The target was a LytTR family DNA-binding domain-containing protein from Burkholderiales. Its binding site lay across several strands and their adjoining loops, where hydrophobic side chains sat among charged ones.

Target sequence: MPAHLVIADRDQTHVVRCADIEWLEAADNYVNIHLPGRSLLMRRTLAALLKDLGPAMVRTHRGAAVALGAVVAVRARAKGDATVILRSGAEVPCSRQHRAALIQSLQS

Starting minibinder, 78 residues: NLIVTEAEVRAMSDPEIASKAFAVLRELKKIKREEGDPEEFRELIRVQELLARVIRESPDAQMRRLQDKLLRKALALQ

All structures and outcomes here were computed, not measured. Initially, the binder's helix 2 lay over target Leu40, Leu41, Glu25 and Ala27, while helix 4 met target Asp28, Tyr30 and Arg43. Each mutant was made from the best design so far, called the parent.

L66E replaced a helix 4 leucine that rested against target Tyr30. Predicted binding went down. The mutant could not be placed reliably on the target, so its contacts were unknown, but a carboxylate was probably a poor substitute for a hydrocarbon against an aromatic ring.

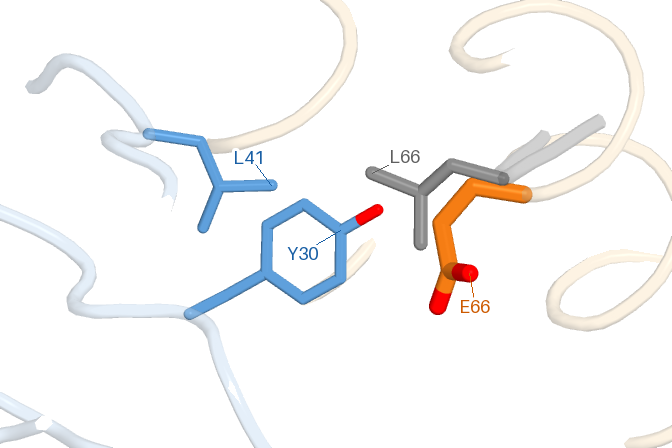
L66E near target Tyr30 and Leu41, with the old side chain gray, the new one orange and target residues blue. Throughout, dashed lines are the polar contacts of just the one model drawn; some don't hold up in repeat predictions, and the text doesn't count them.

P15N, A18Y and S19Y changed helix 2 together. Pro15 had touched target Ile7, Asp9, His14 and Leu40 and shared a backbone hydrogen bond with Leu41. Ala18 had touched target Leu41, and Ser19 had hydrogen-bonded to target Asn32 and Ser39. Following these mutations, the modelled complex showed impaired binding, with no dependable pose. Lost proline packing or crowding by the tyrosines could have been responsible.

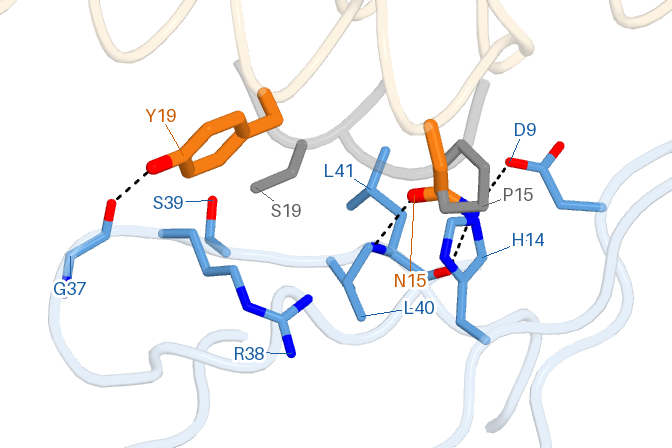
P15N and S19Y near target Asp9, His14, Ser39, Leu40 and Leu41.

S13Q lengthened a binder loop residue that hydrogen-bonded to target His14. It was predicted to make the binder inferior to the parent. The geometry was uncertain, though glutamine may have been too long to make the same bond.

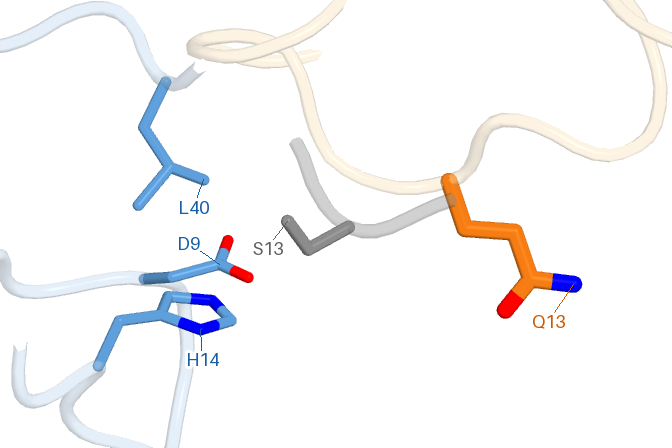
S13Q overlaid on the parent's pose, near target Asp9, His14 and Leu40.

D14E, E16Y and S19Y altered two helix 2 acids along with the hydrogen-bonding serine. Asp14 had formed a salt bridge with target Arg10, and Glu16 another with target Arg38. The result was expected to bind more loosely than the parent. No trustworthy pose emerged to help distinguish a lost charge from added aromatic bulk as the cause.

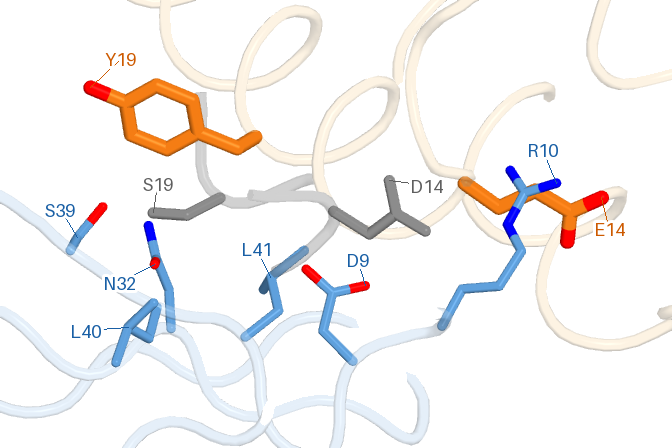
S19Y and D14E near target Asp9, Arg10, Asn32 and Ser39.

F22K removed a helix 2 ring that lay against target Glu25 and Ala27. For this mutant, computed affinity declined, and its placement was unresolved. Although lysine might seem suited to a nearby glutamate, the strand surface probably favored a broad nonpolar face.

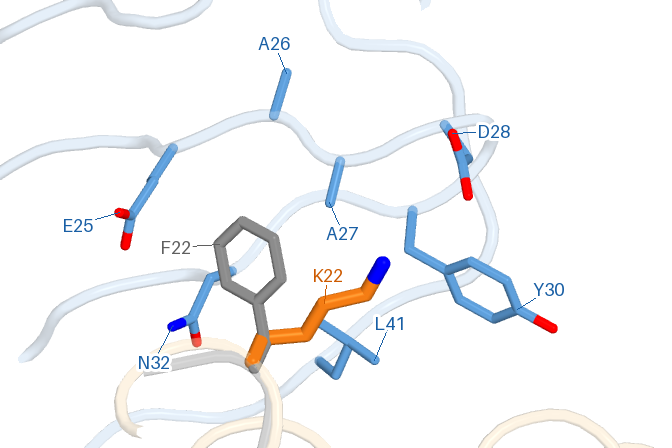
F22K overlaid on the parent's pose, near target Glu25, Ala27, Asn32 and Leu41.

R26F, S58D and P59W came next. Binder Arg26 had paired with target Glu25, while in a binder loop Pro59 leaned on target Arg10 and Ser58 grazed it. The prediction amounted to a setback, without a reliable structure. Phenylalanine could not have kept the salt bridge, but the loop mutations might also have contributed.

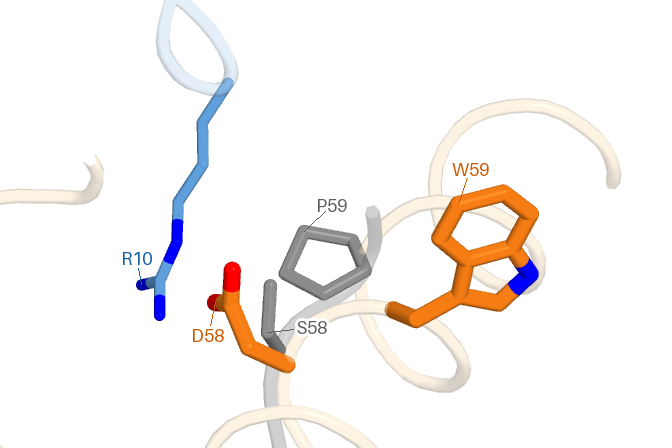
P59W and S58D overlaid on the parent's pose, near target Arg10.

F22R exchanged the ring over target Glu25 and Ala27 for arginine. Modelled binding fell, and the new contacts could not be established. Together with the lysine result, this suggested that positive charge could not replace phenylalanine's packing.

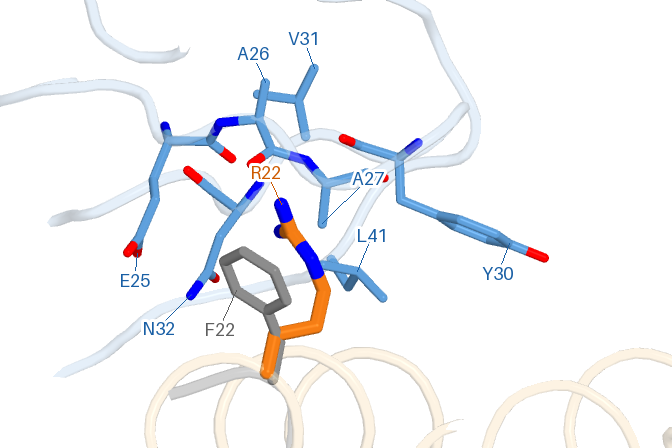
F22R overlaid on the parent's pose, near target Glu25, Ala26, Ala27 and Asn32.

S19I, K20L and E35G included only one steady contact residue, Ser19, the partner of target Asn32, Ser39 and Leu40. The complex showed weaker predicted binding and no settled arrangement. Branched isoleucine may have fitted poorly against the strand, or the other mutations may have disturbed the binder itself.

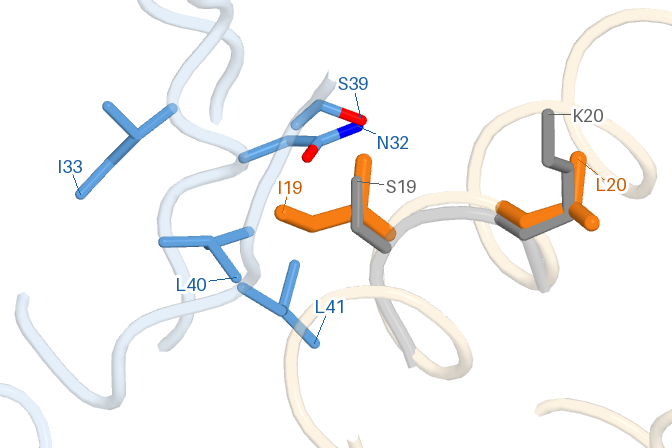
S19I and K20L overlaid on the parent's pose, near target Asn32, Ser39 and Leu40.

D14T removed a binder acid that paired with target Arg10 but also sat near the like charge of target Asp9. The mutant was computed to be on par with the parent, which was retained. Thr14 only brushed target Asp9. Elsewhere, binder Met63 gained contact with target Tyr30, and binder Glu16 left target Leu40. Losing an attraction and a repulsion together may have roughly balanced out.

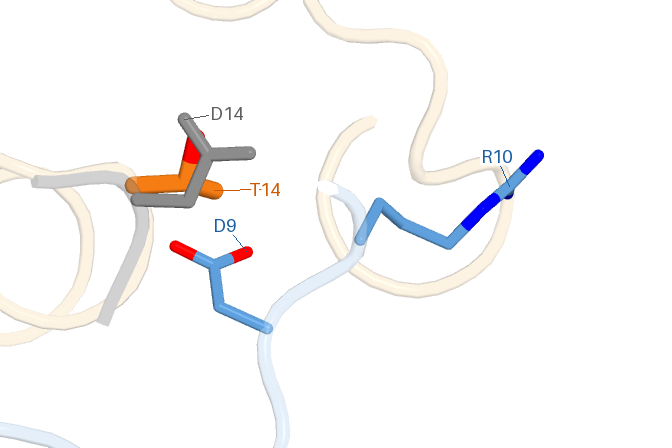
D14T near target Asp9 and Arg10.

S13E, S19Y and R26F replaced the binder's hydrogen-bonding partners for target His14, Asn32 and Ser39 and its salt bridge partner for Glu25. This gave a looser predicted binder, with an uncertain pose. Disrupting several polar contacts was a plausible cause, though no single mutation could be blamed.

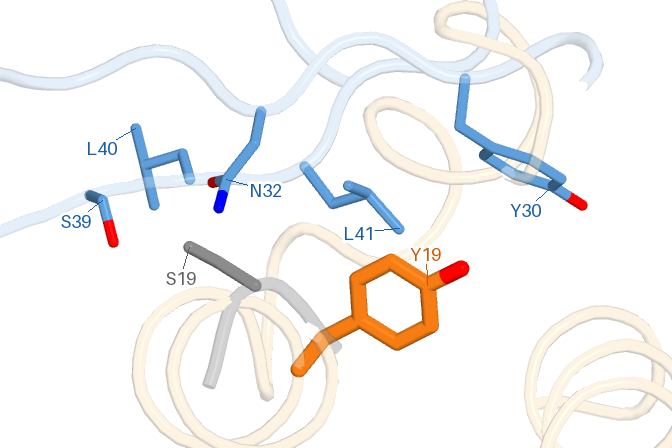
S19Y overlaid on the parent's pose, near target Asn32, Ser39, Leu40 and Leu41.

S19A removed just the hydroxyl from the serine that bonded to target Asn32 and Ser39. Predicted affinity held steady, and the mutation was not kept. Ala19 lost both hydrogen bonds but still nestled against target Ser39 and Leu40. Those bonds apparently added little, as often happens when water can satisfy the same groups.

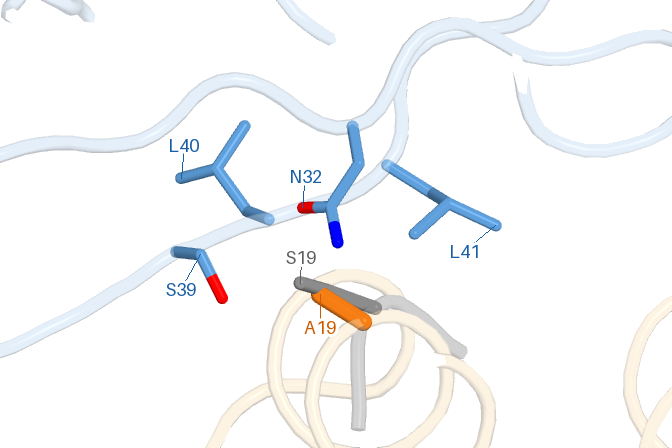
S19A near target Asn32, Ser39, Leu40 and Leu41.

E16D, F22Y and R26M ran along helix 2, where Glu16 had paired with target Arg38, Phe22 had covered target Glu25 and Ala27, and Arg26 had paired with that same glutamate. Overall, the computed result was a step backward. No reliable pose remained, and the shorter acid, added hydroxyl and missing positive charge were all possible causes.

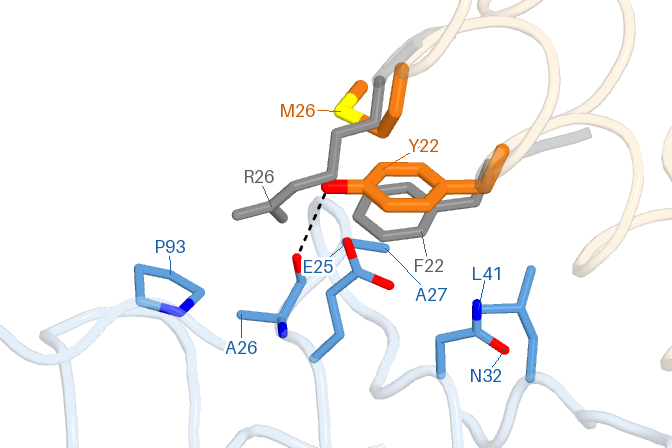
F22Y and R26M near target Glu25, Ala27, Asn32 and Pro93.

K73E reversed the charge of a helix 4 lysine that formed a salt bridge with target Asp28. Predicted binding went up sharply, and this mutant became the parent. Glu73 had no steady target contact, but the binder shifted. Its Arg26 now lay against target Trp23, and its Arg33 against target Arg77 despite their like charges. Binder Ser13 lost its hydrogen bond to target His14, and binder Asp14 lost its charge interactions with target Arg10 and Asp9. The reversal may have released helix 4 to let the whole binder sit more favorably.

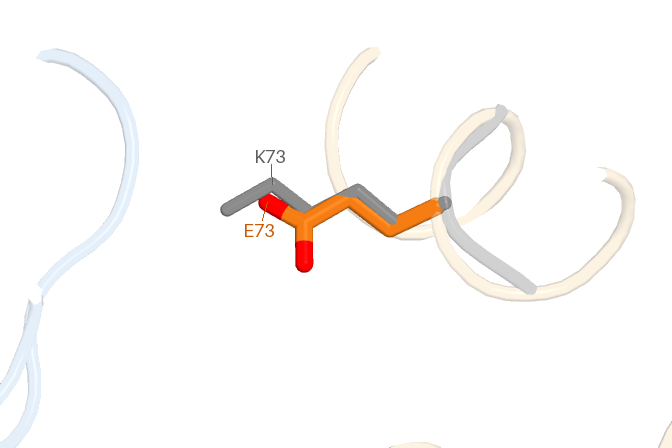
K73E, with the old binder overlaid on the new pose.

S19E, R33W and D60L were made on this new parent. Ser19 had skimmed target Asn32 and Ser39, Arg33 had touched target Arg77, and the loop residue Asp60 had no lasting partner. Following these mutations, modelled binding was severely impaired. Trp33 still touched target Arg77, Glu19 made only glancing contacts, and Leu60 made no steady ones. These contacts did not explain so large a loss.

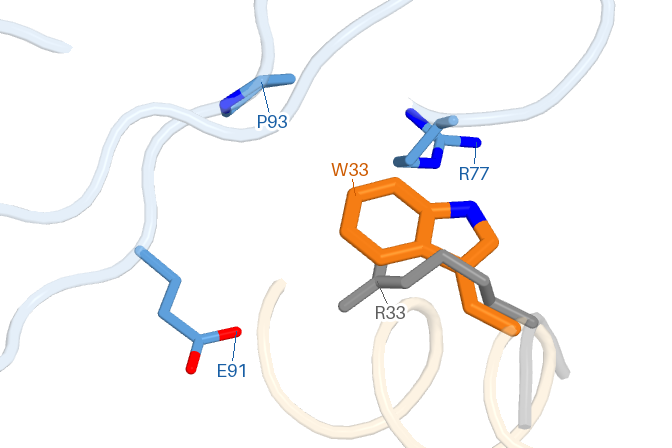
R33W near target Arg77, Glu91 and Pro93.

L70E put an acid in place of a helix 4 leucine that sat against target Ala27. It was predicted to make the binder far inferior to the parent. Glu70 had no stable contact, and the pose shifted again. Binder Ser13 and Asp14 recovered their earlier interactions, while Phe22 lost its packing with target Ala26, and Arg26 with target Trp23 and Glu25. The leucine probably served as a hydrophobic anchor for the parent's pose.

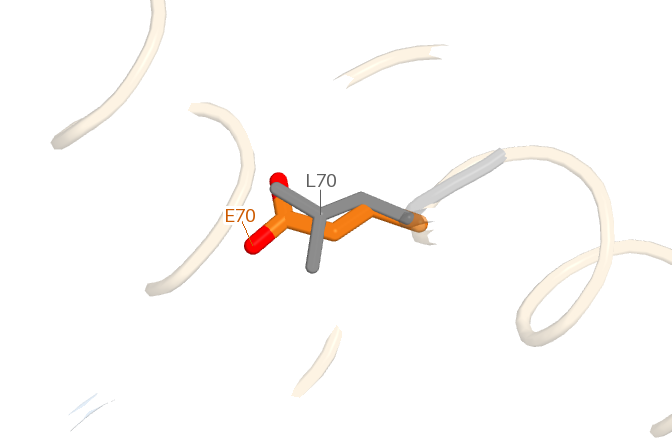
L70E, with the old binder overlaid on the new pose.

S19R, L71H and A74V changed the serine that skimmed target Asn32 and Ser39, plus two helix 4 residues without steady target contacts. The result was a tighter predicted binder than the parent, and all three mutations were kept. Arg19 lay along target Ser39 and Leu40, while His71 and Val74 stayed out of the interface. Binder Arg33 gained a salt bridge with target Glu91, although binder Glu34 also approached that acid. Flexible arginine may have offered useful packing, but its contribution was not isolated.

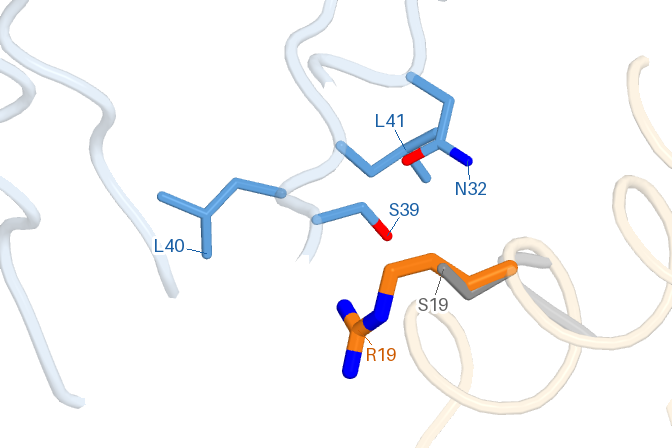
S19R near target Asn32, Ser39, Leu40 and Leu41.

The best design therefore carried S19R, L71H, K73E and A74V. It had a confidently modelled interface and was predicted to bind far better than the start.

Final sequence: NLIVTEAEVRAMSDPEIARKAFAVLRELKKIKREEGDPEEFRELIRVQELLARVIRESPDAQMRRLQDKLHREVLALQ

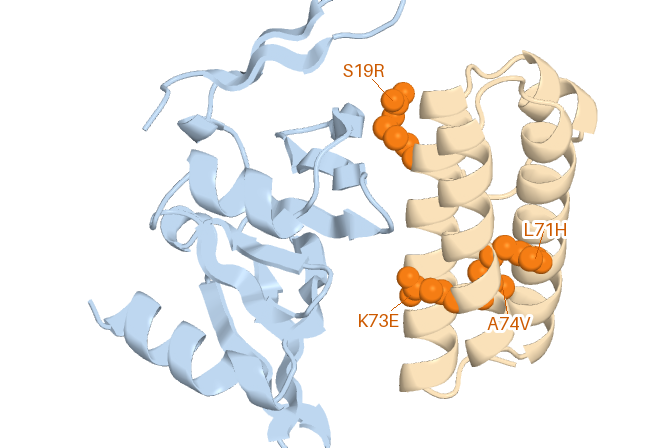
The final complex, with the target pale blue, the binder pale orange and the mutated side chains as orange spheres.

The predictions favored a binder with a nonpolar center. On helix 2, Phe22 covered target Glu25 through Ala27, Asn32 and Leu41, and Pro15 also met that leucine. On helix 4, Met63, Leu66 and Leu70 together covered target Tyr30, Leu41 and Ala27. Long polar side chains surrounded this center, with binder Arg26, Arg33 and Arg65 pairing with target Glu25, Glu91 and Asp28, respectively, and binder Gln62 hydrogen-bonding to target Arg43. Binder position 19 accepted alanine and, in combination, arginine, whereas tyrosine, isoleucine and glutamate appeared only in disfavored combinations. The clearest things to avoid were positive charge at binder position 22 and acids at 66 or 70. At position 73, the predictions strongly preferred glutamate to lysine, even at the cost of a salt bridge.